Mutating a minibinder against a pyridoxamine 5'-phosphate oxidase family protein

The starting design was a 91-residue minibinder that rested its second and third helices, plus the loop leading into helix 2, against a pyridoxamine 5'-phosphate oxidase family protein from Bacillales. All structures and binding effects here were computed rather than measured, and could be mistaken.

Target sequence: MAKLPRELYGLFNGQDLHSKQHEAMMLLSVSKAGYPHTAMVSVGEVVAISDDTLRLALWPNSLTTGNITRTGKAMLVVFYNGKACYLTLDLQPLPELTDPKYPLKRFIAHLTELRVDTAKYADITSGVQIQLKNSEEVLIRWQETLEELLK

Starting binder: MRLLSPFSPEVREIIKKYFVLIMREIEEAGGDPDFNQYPFDVMSEYAEEALKVARERGLNVSKRQILRGFYKLYYYFSKRGWDEDKLRRIN

Folding the sequences together gives this model.
């Protein structure tokens, strides 16, 4: 049974979003044609509710959301604390909220496998890093998004 | 249907006008943004424009209220498919 390491649980705990605003992760899904498809997600769209279960808030009409709705499968790729972490997820939609603030589709995600990748001769110095142009507006939205995601 | 019922008729027409532009821009970007949150940026930019027009007409509305209207329309059409003719009938 796969479990989130302490560091990843801390990254996805829904707290300290300001200090985590520079982190971005890849969410991989399988297209209708059988190719991997990628999107980027941030800490405002992913929250761990336990050491083996996460919830995701995704844009409802994206190719990623369509792939996940169809297949029930995704991989979250996280480069964090010098490690490449590959989270294999089985996903199901959560019930629609009555009168939501944000038009996002919510998923519950069960961690089925975790693979951690390192190299003897090289250190991972960073993953994808982003800088928000207007962090105040985005951080408020992320906080409210996670509040709705946890309902 | 009364999705936009909190708004005056004048504000509803402004919201609808800019929502067409939002949907056009999202579709031109391929409908699958680089970041999950890209459509929020498009909506925020057009909400600023819509707010400017509303204020020029003396209408009492906030950016957050305009955004709420955009989100309701997007959520509605995300389940039914985008249809500009149907947008005209929404209240």

Residues below belong to the binder unless I label them as the target's. D34 and N36 made backbone hydrogen bonds with target M40, while P39, F40, M43 and Y74 gathered around target W59. Along helix 3, Y71 and Y75 lay against the target loop running from P100 to P103. K63, R64, R68 and K79 formed salt bridges with the target's E137, E144, D99 and E96, respectively. Each design was compared with the parent sequence, meaning the best one up to that point.

1. S78Q, written here as S78->Q, rendered the binder more potent in the prediction. This helix 3 position rested on target P60 as either serine or glutamine, while Q37 newly settled against target W142. The local contacts did not explain the gain. Q78 was carried forward into the parent sequence.

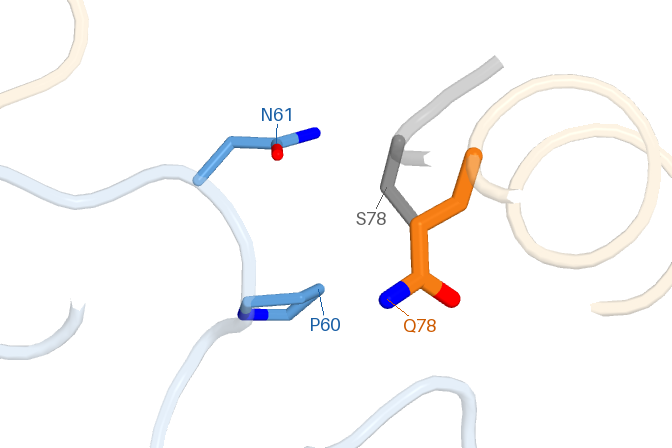
S78->Q beside target P60 and N61, with the old side chain gray, the new one orange and target residues blue. Throughout, dashed lines are the polar contacts of just the one model drawn; the text follows the consensus of the predictions, so the two can differ.

2. Edited by D34->P, the binder was predicted to bind less strongly. Proline kept this loop position's backbone hydrogen bond to target M40, but Q37 lost its hydrogen bond and packing with target W142. Proline restricts the backbone, so it may have altered how the start of helix 2 sat.

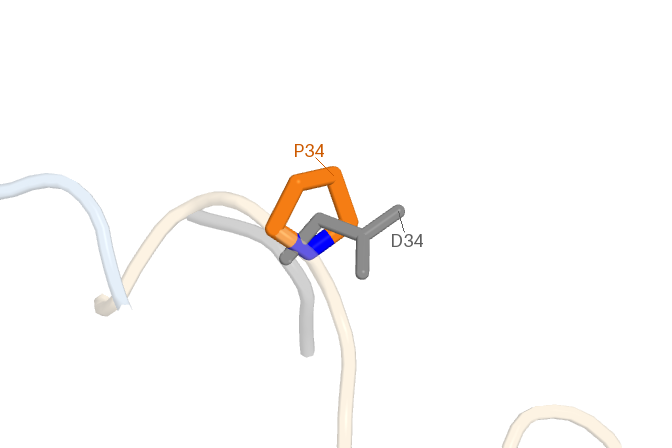
D34->P, with no target residue near enough to be drawn.

3. Introduced together, Q37->N, K63->H, Y74->F and K79->E were a large setback for predicted binding. N37 hydrogen-bonded to target E45 and R141 but no longer reached target W142. On helix 3, the salt bridges to target E137 and E96 disappeared. F74 preserved the ring packing but, lacking a hydroxyl, gave up hydrogen bonds to target W59 and N61. Any of these polar losses could have contributed.

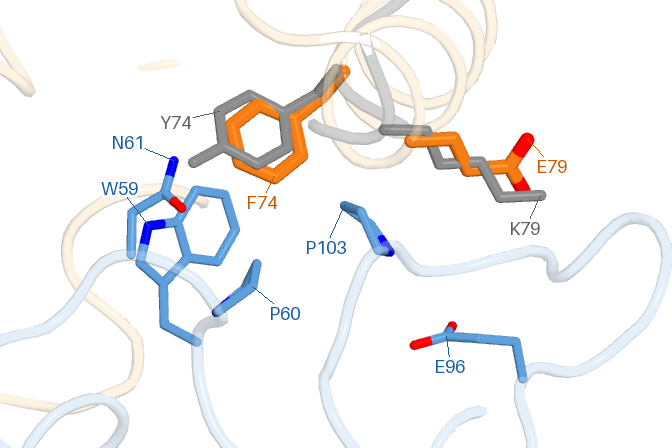
Y74->F and K79->E with target W59, P60, N61, E96 and P103.

4. When D32->V, Q37->S, F40->Y and R64->K were introduced, modelled binding weakened. Valine could not keep D32's hydrogen bond to target H37, and the short S37 lost those to target R141 and W142. K64 stayed positive but dropped the salt bridge to target E144. Y40 retained most of the ring's packing and bonded to the backbone of target P103, yet neither that nor new D34 contacts appeared to compensate.

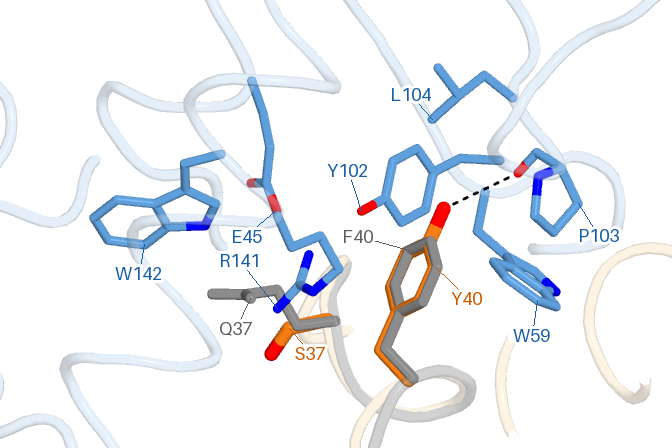
F40->Y and Q37->S among target E45, W59, P103, R141 and W142.

5. Swapping in M43->F left an about equally good binder, as computed. Both side chains leaned from helix 2 onto target W59, suggesting room for either a flexible or an aromatic hydrophobic group. Q37 stopped packing against target W142 without evident cost. The parent sequence kept M43.

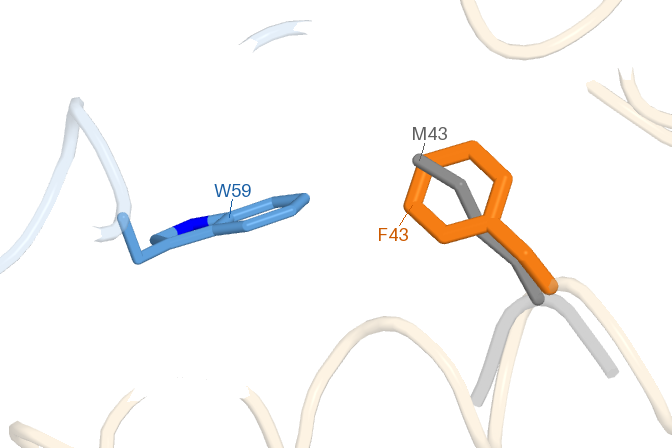
M43->F next to target W59.

6. K72->R made the binder neither more nor less potent in the model. The lysine on helix 3 had no consistent partner, and arginine only grazed target D99, so it was not kept. Q37 also let go of target W142, which suggests that the same loss was not enough to explain design 2.

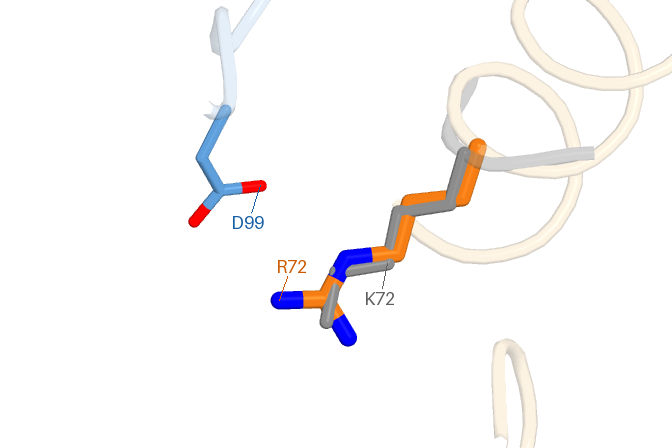
K72->R near target D99.

7. With N36->Y, Q37->G, F40->W and K79->R, the binder was expected to bind far less strongly. N36 had hydrogen-bonded to the target backbone at M40, A57 and W59, whereas the bulky tyrosine simply lay against target M40 and V41. G37 lost the glutamine's hydrogen bonds, and R79 failed to hold target E96. W40 kept the same neighbours as phenylalanine, so the polar losses seemed the likelier cause, though none was isolated.

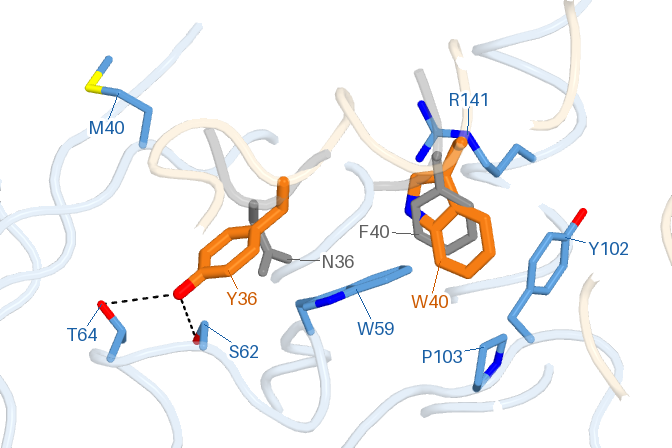
N36->Y and F40->W with target M40, W59, Y102, P103 and R141.

8. Introduced alone, F40->H was a neutral change for predicted binding. Histidine stayed against target W59 and R141 but lost target Y102, P103 and L104. This helix 2 position apparently tolerated a smaller, more polar ring despite the breadth of phenylalanine's contacts. F40 remained in the parent sequence.

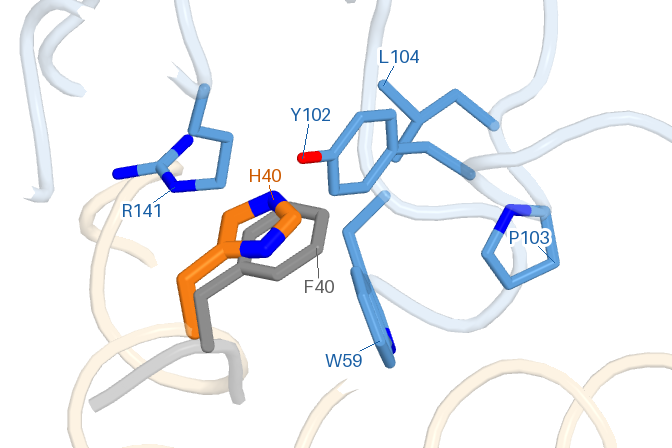
F40->H among target W59, Y102, P103, L104 and R141.

9. Once G31->Y, S44->Q, L67->M and Y74->L went in, computed binding weakened sharply. Y31 lost glycine's backbone hydrogen bond to target L63, and Q44 lost serine's bond to target E137. L74 still touched target W59 and P103, but without tyrosine's hydrogen bonds or its contact with target P60. Position 67 had been marginal to the interface, so the other mutations offered the more obvious explanations.

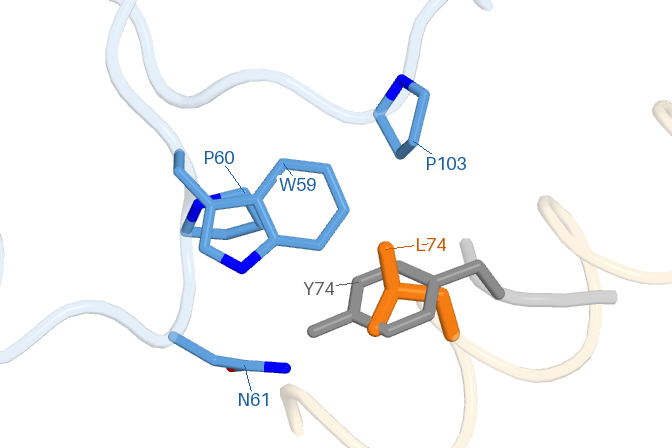
Y74->L with target W59, P60, N61 and P103.

10. Swapping in F40->I, R64->L, R68->N and Q78->A left a much weaker binder in the prediction. Removing the helix 3 arginines removed the salt bridges to target E144 and D99, along with R68's hydrogen bonds to the target backbone at P100 and K101. A78 only brushed target P60 and N61. I40 kept the same partners as the tolerated histidine, which pointed tentatively toward the helix 3 mutations.

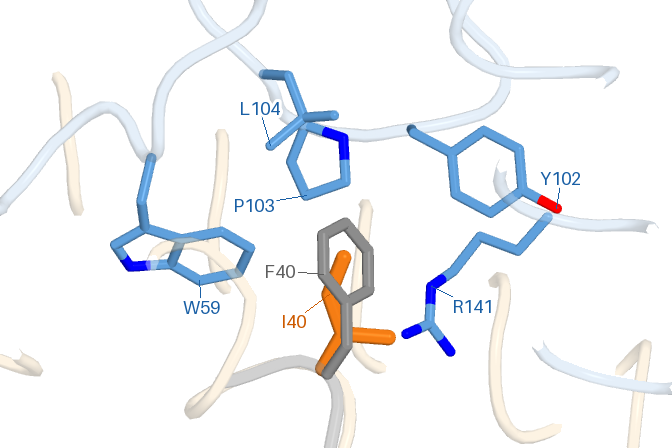
F40->I among target W59, Y102, P103, L104 and R141.

11. Q37->N, S44->N, R68->I and Y71->E rendered the binder far less potent, as modelled. It could not be placed reliably on the target, so its new contacts were unknown. In the parent sequence, Q37, S44 and R68 had supplied hydrogen bonds, and Y71 had covered target Y102 and P103. Replacing that ring with an acid while removing a nearby positive charge plausibly suited this target loop poorly.

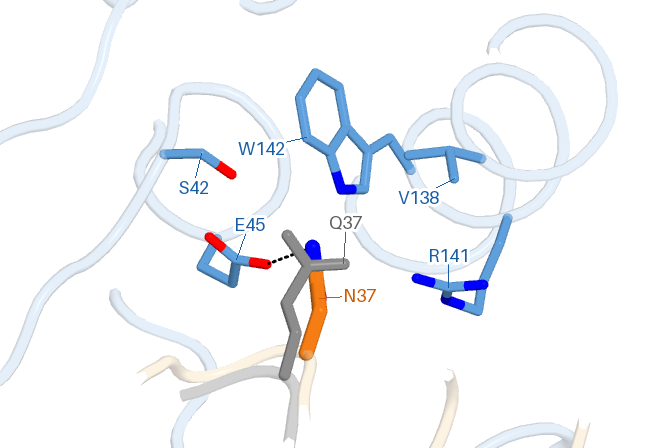
Q37->N with target S42, E45, V138, R141 and W142.

12. Edited by F35->S, Q37->E, S62->T and Q78->S, the binder was predicted to bind more strongly. E37 kept the hydrogen bond to target W142 and formed a salt bridge with target R141, which may have outweighed sitting near the like-charged target E45. S35 still touched target M40 but lost target I130, T62 made no lasting contact, and position 78 returned to its original serine against target P60. Nearby, P33 gained packing on target W59, while N36 lost its backbone bond to target M40. No single mutation could be credited, and all four entered the parent sequence.

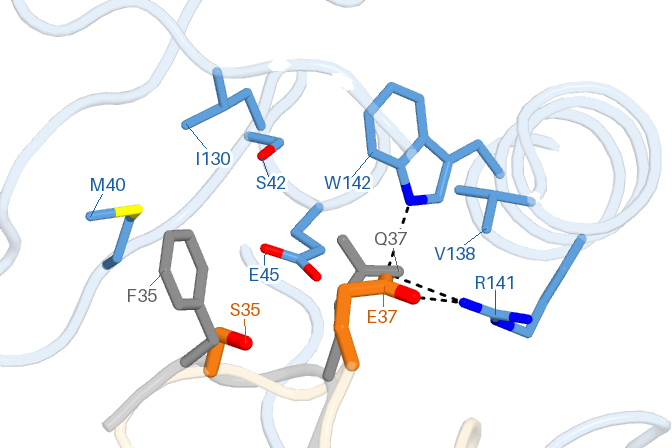
Q37->E and F35->S with target M40, E45, I130, R141 and W142.

13. Introduced into this new parent sequence, K72->R was again neutral for computed binding. Lysine had only skimmed target D99, whereas arginine now made a salt bridge to it. R68 already paired with that aspartate, so another positive partner may have added little. K72 was retained.

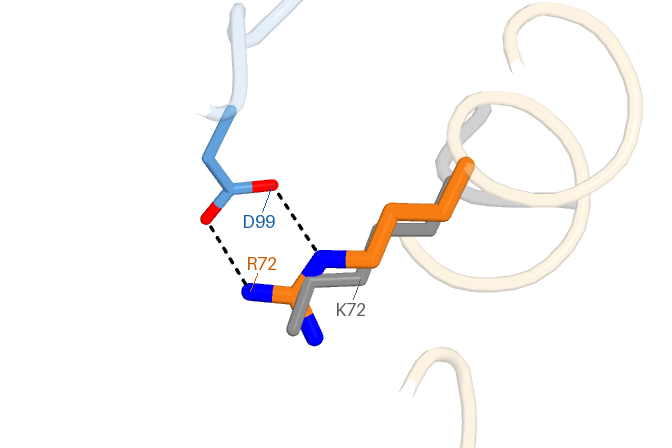
K72->R beside target D99.

14. When D32->H, K63->Y, R68->N and S78->L were introduced, predicted binding fell steeply. H32 lost the hydrogen bond to target H37, and the adjoining loop changed partners, with P33 leaving target W59 and S62. Y63 offered target E137 a hydrogen bond in place of a salt bridge, and N68 lost arginine's hold on target D99 and the neighbouring backbone. L78 still rested on target P60. Both the loop changes and the lost charge pairs were plausible causes.

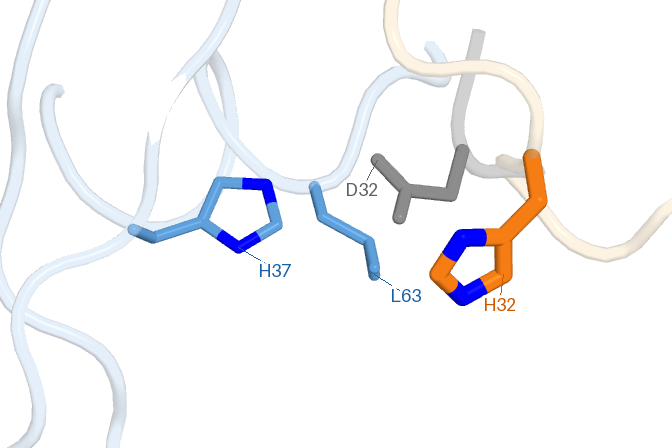
D32->H with target H37 and L63.

15. Swapping in P33->R left a binder expected to be about as good, and it was not adopted. Proline had nestled against target W59 and S62, while arginine found no stable partner. D34 and S35 also lost their contacts with target M40. Either these loop contacts were dispensable, or a hydrogen bond gained between Y75 and target E96 offset them.

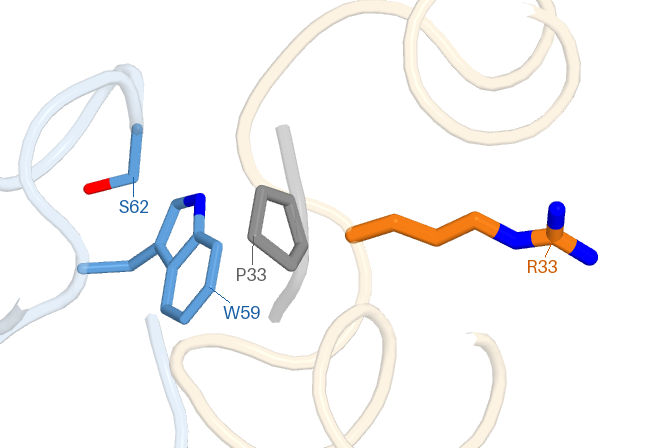
P33->R near target W59 and S62.

16. S35->A, F40->Y, L67->V and Y74->F made the binder much less potent in the prediction. No trustworthy bound arrangement emerged, so contacts could not explain the result. Chemically, the mutations added a hydroxyl to one ring beside target W59 and removed it from another, where it had bonded to target W59 and N61. Both swaps had appeared in poorer designs before, but never alone.

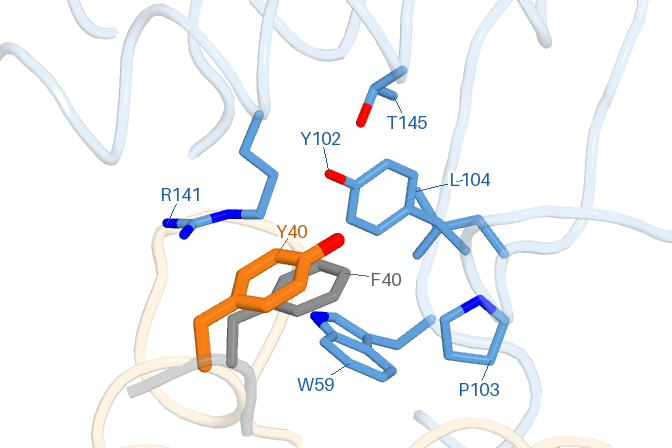
F40->Y among target W59, Y102, P103, L104, R141 and T145.

17. With S35->K, the binder was modelled to bind less strongly. Serine had sat against target M40, whereas lysine made no persistent contact. D34 traded its backbone bond with target M40 for bonds to target H37 and S62, and N36 came away from target L58. Since design 15 had shed the same target M40 contacts without a net penalty, the disturbance of N36 or the long charged side chain itself may have mattered more.

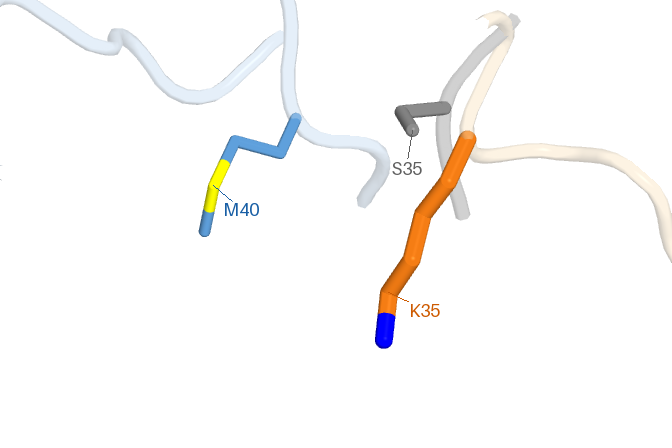
S35->K next to target M40.

18. Introduced together, N36->L, E37->R, F40->G and M43->P were a major setback for predicted binding. Leucine could not reproduce N36's hydrogen bonds and touched only target M40. Reversing the charge at position 37 removed the salt bridge to target R141. G40 and P43 both abandoned target W59, and since glycine and proline tend to destabilise helices, helix 2 itself may have suffered.

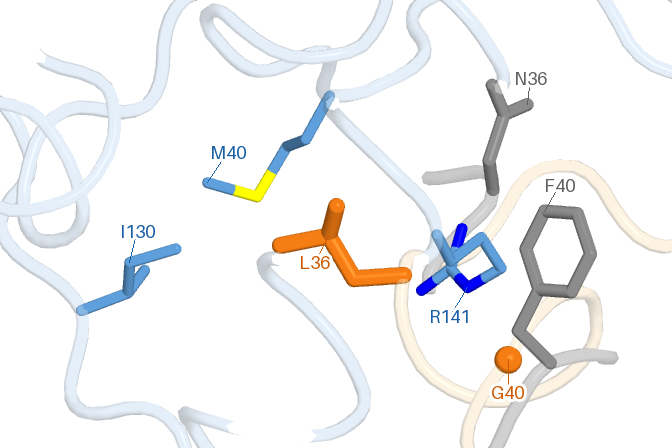
N36->L and F40->G with target M40, I130 and R141, the old binder overlaid on the new pose.

The best overall was design 12, whose predicted binding was far better than the starting design's and whose interface was modelled with confidence. With position 78 back to serine, it differed from the start only by F35->S, Q37->E and S62->T.

Final binder: MRLLSPFSPEVREIIKKYFVLIMREIEEAGGDPDSNEYPFDVMSEYAEEALKVARERGLNVTKRQILRGFYKLYYYFSKRGWDEDKLRRIN

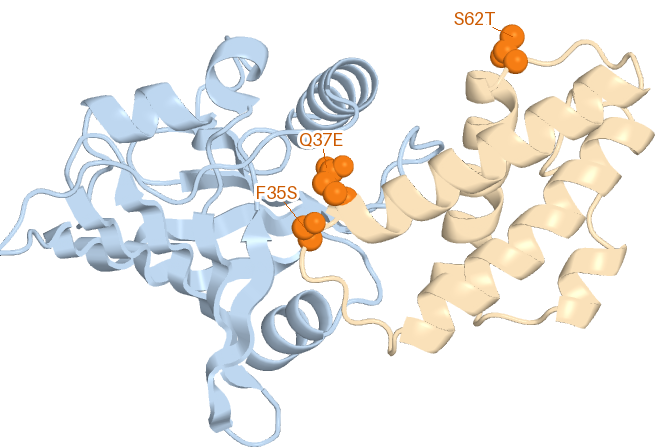
The whole final complex, with the target pale blue, the binder pale orange and side chains that differ from the start as orange spheres.

For this target, the predictions favored hydrophobic cover over its W59 and P103, supplied by P39, F40, M43, Y71, Y74 and Y75. There was some latitude, since histidine at 40 and phenylalanine at 43 were each tolerated. Around that patch they favored specific polar groups: N36 bonding to the target backbone, the Y74 hydroxyl reaching target W59 and N61, and R68 holding target D99 and its loop. Every design that replaced one of those three fared far worse, although always alongside other mutations.

The best predicted interface also had D32 facing target H37, a small serine at 35, glutamate at 37 against target R141 and W142, and S44 bonding to target E137. K63, R64 and K79 supplied positive charges for the target's glutamates. Arginine at 33 or 72 brought no benefit. The predictions argued directly against proline at 34 and lysine at 35 and, less specifically, against stripping several hydrogen bonds or salt bridges at once or putting helix breakers into helix 2.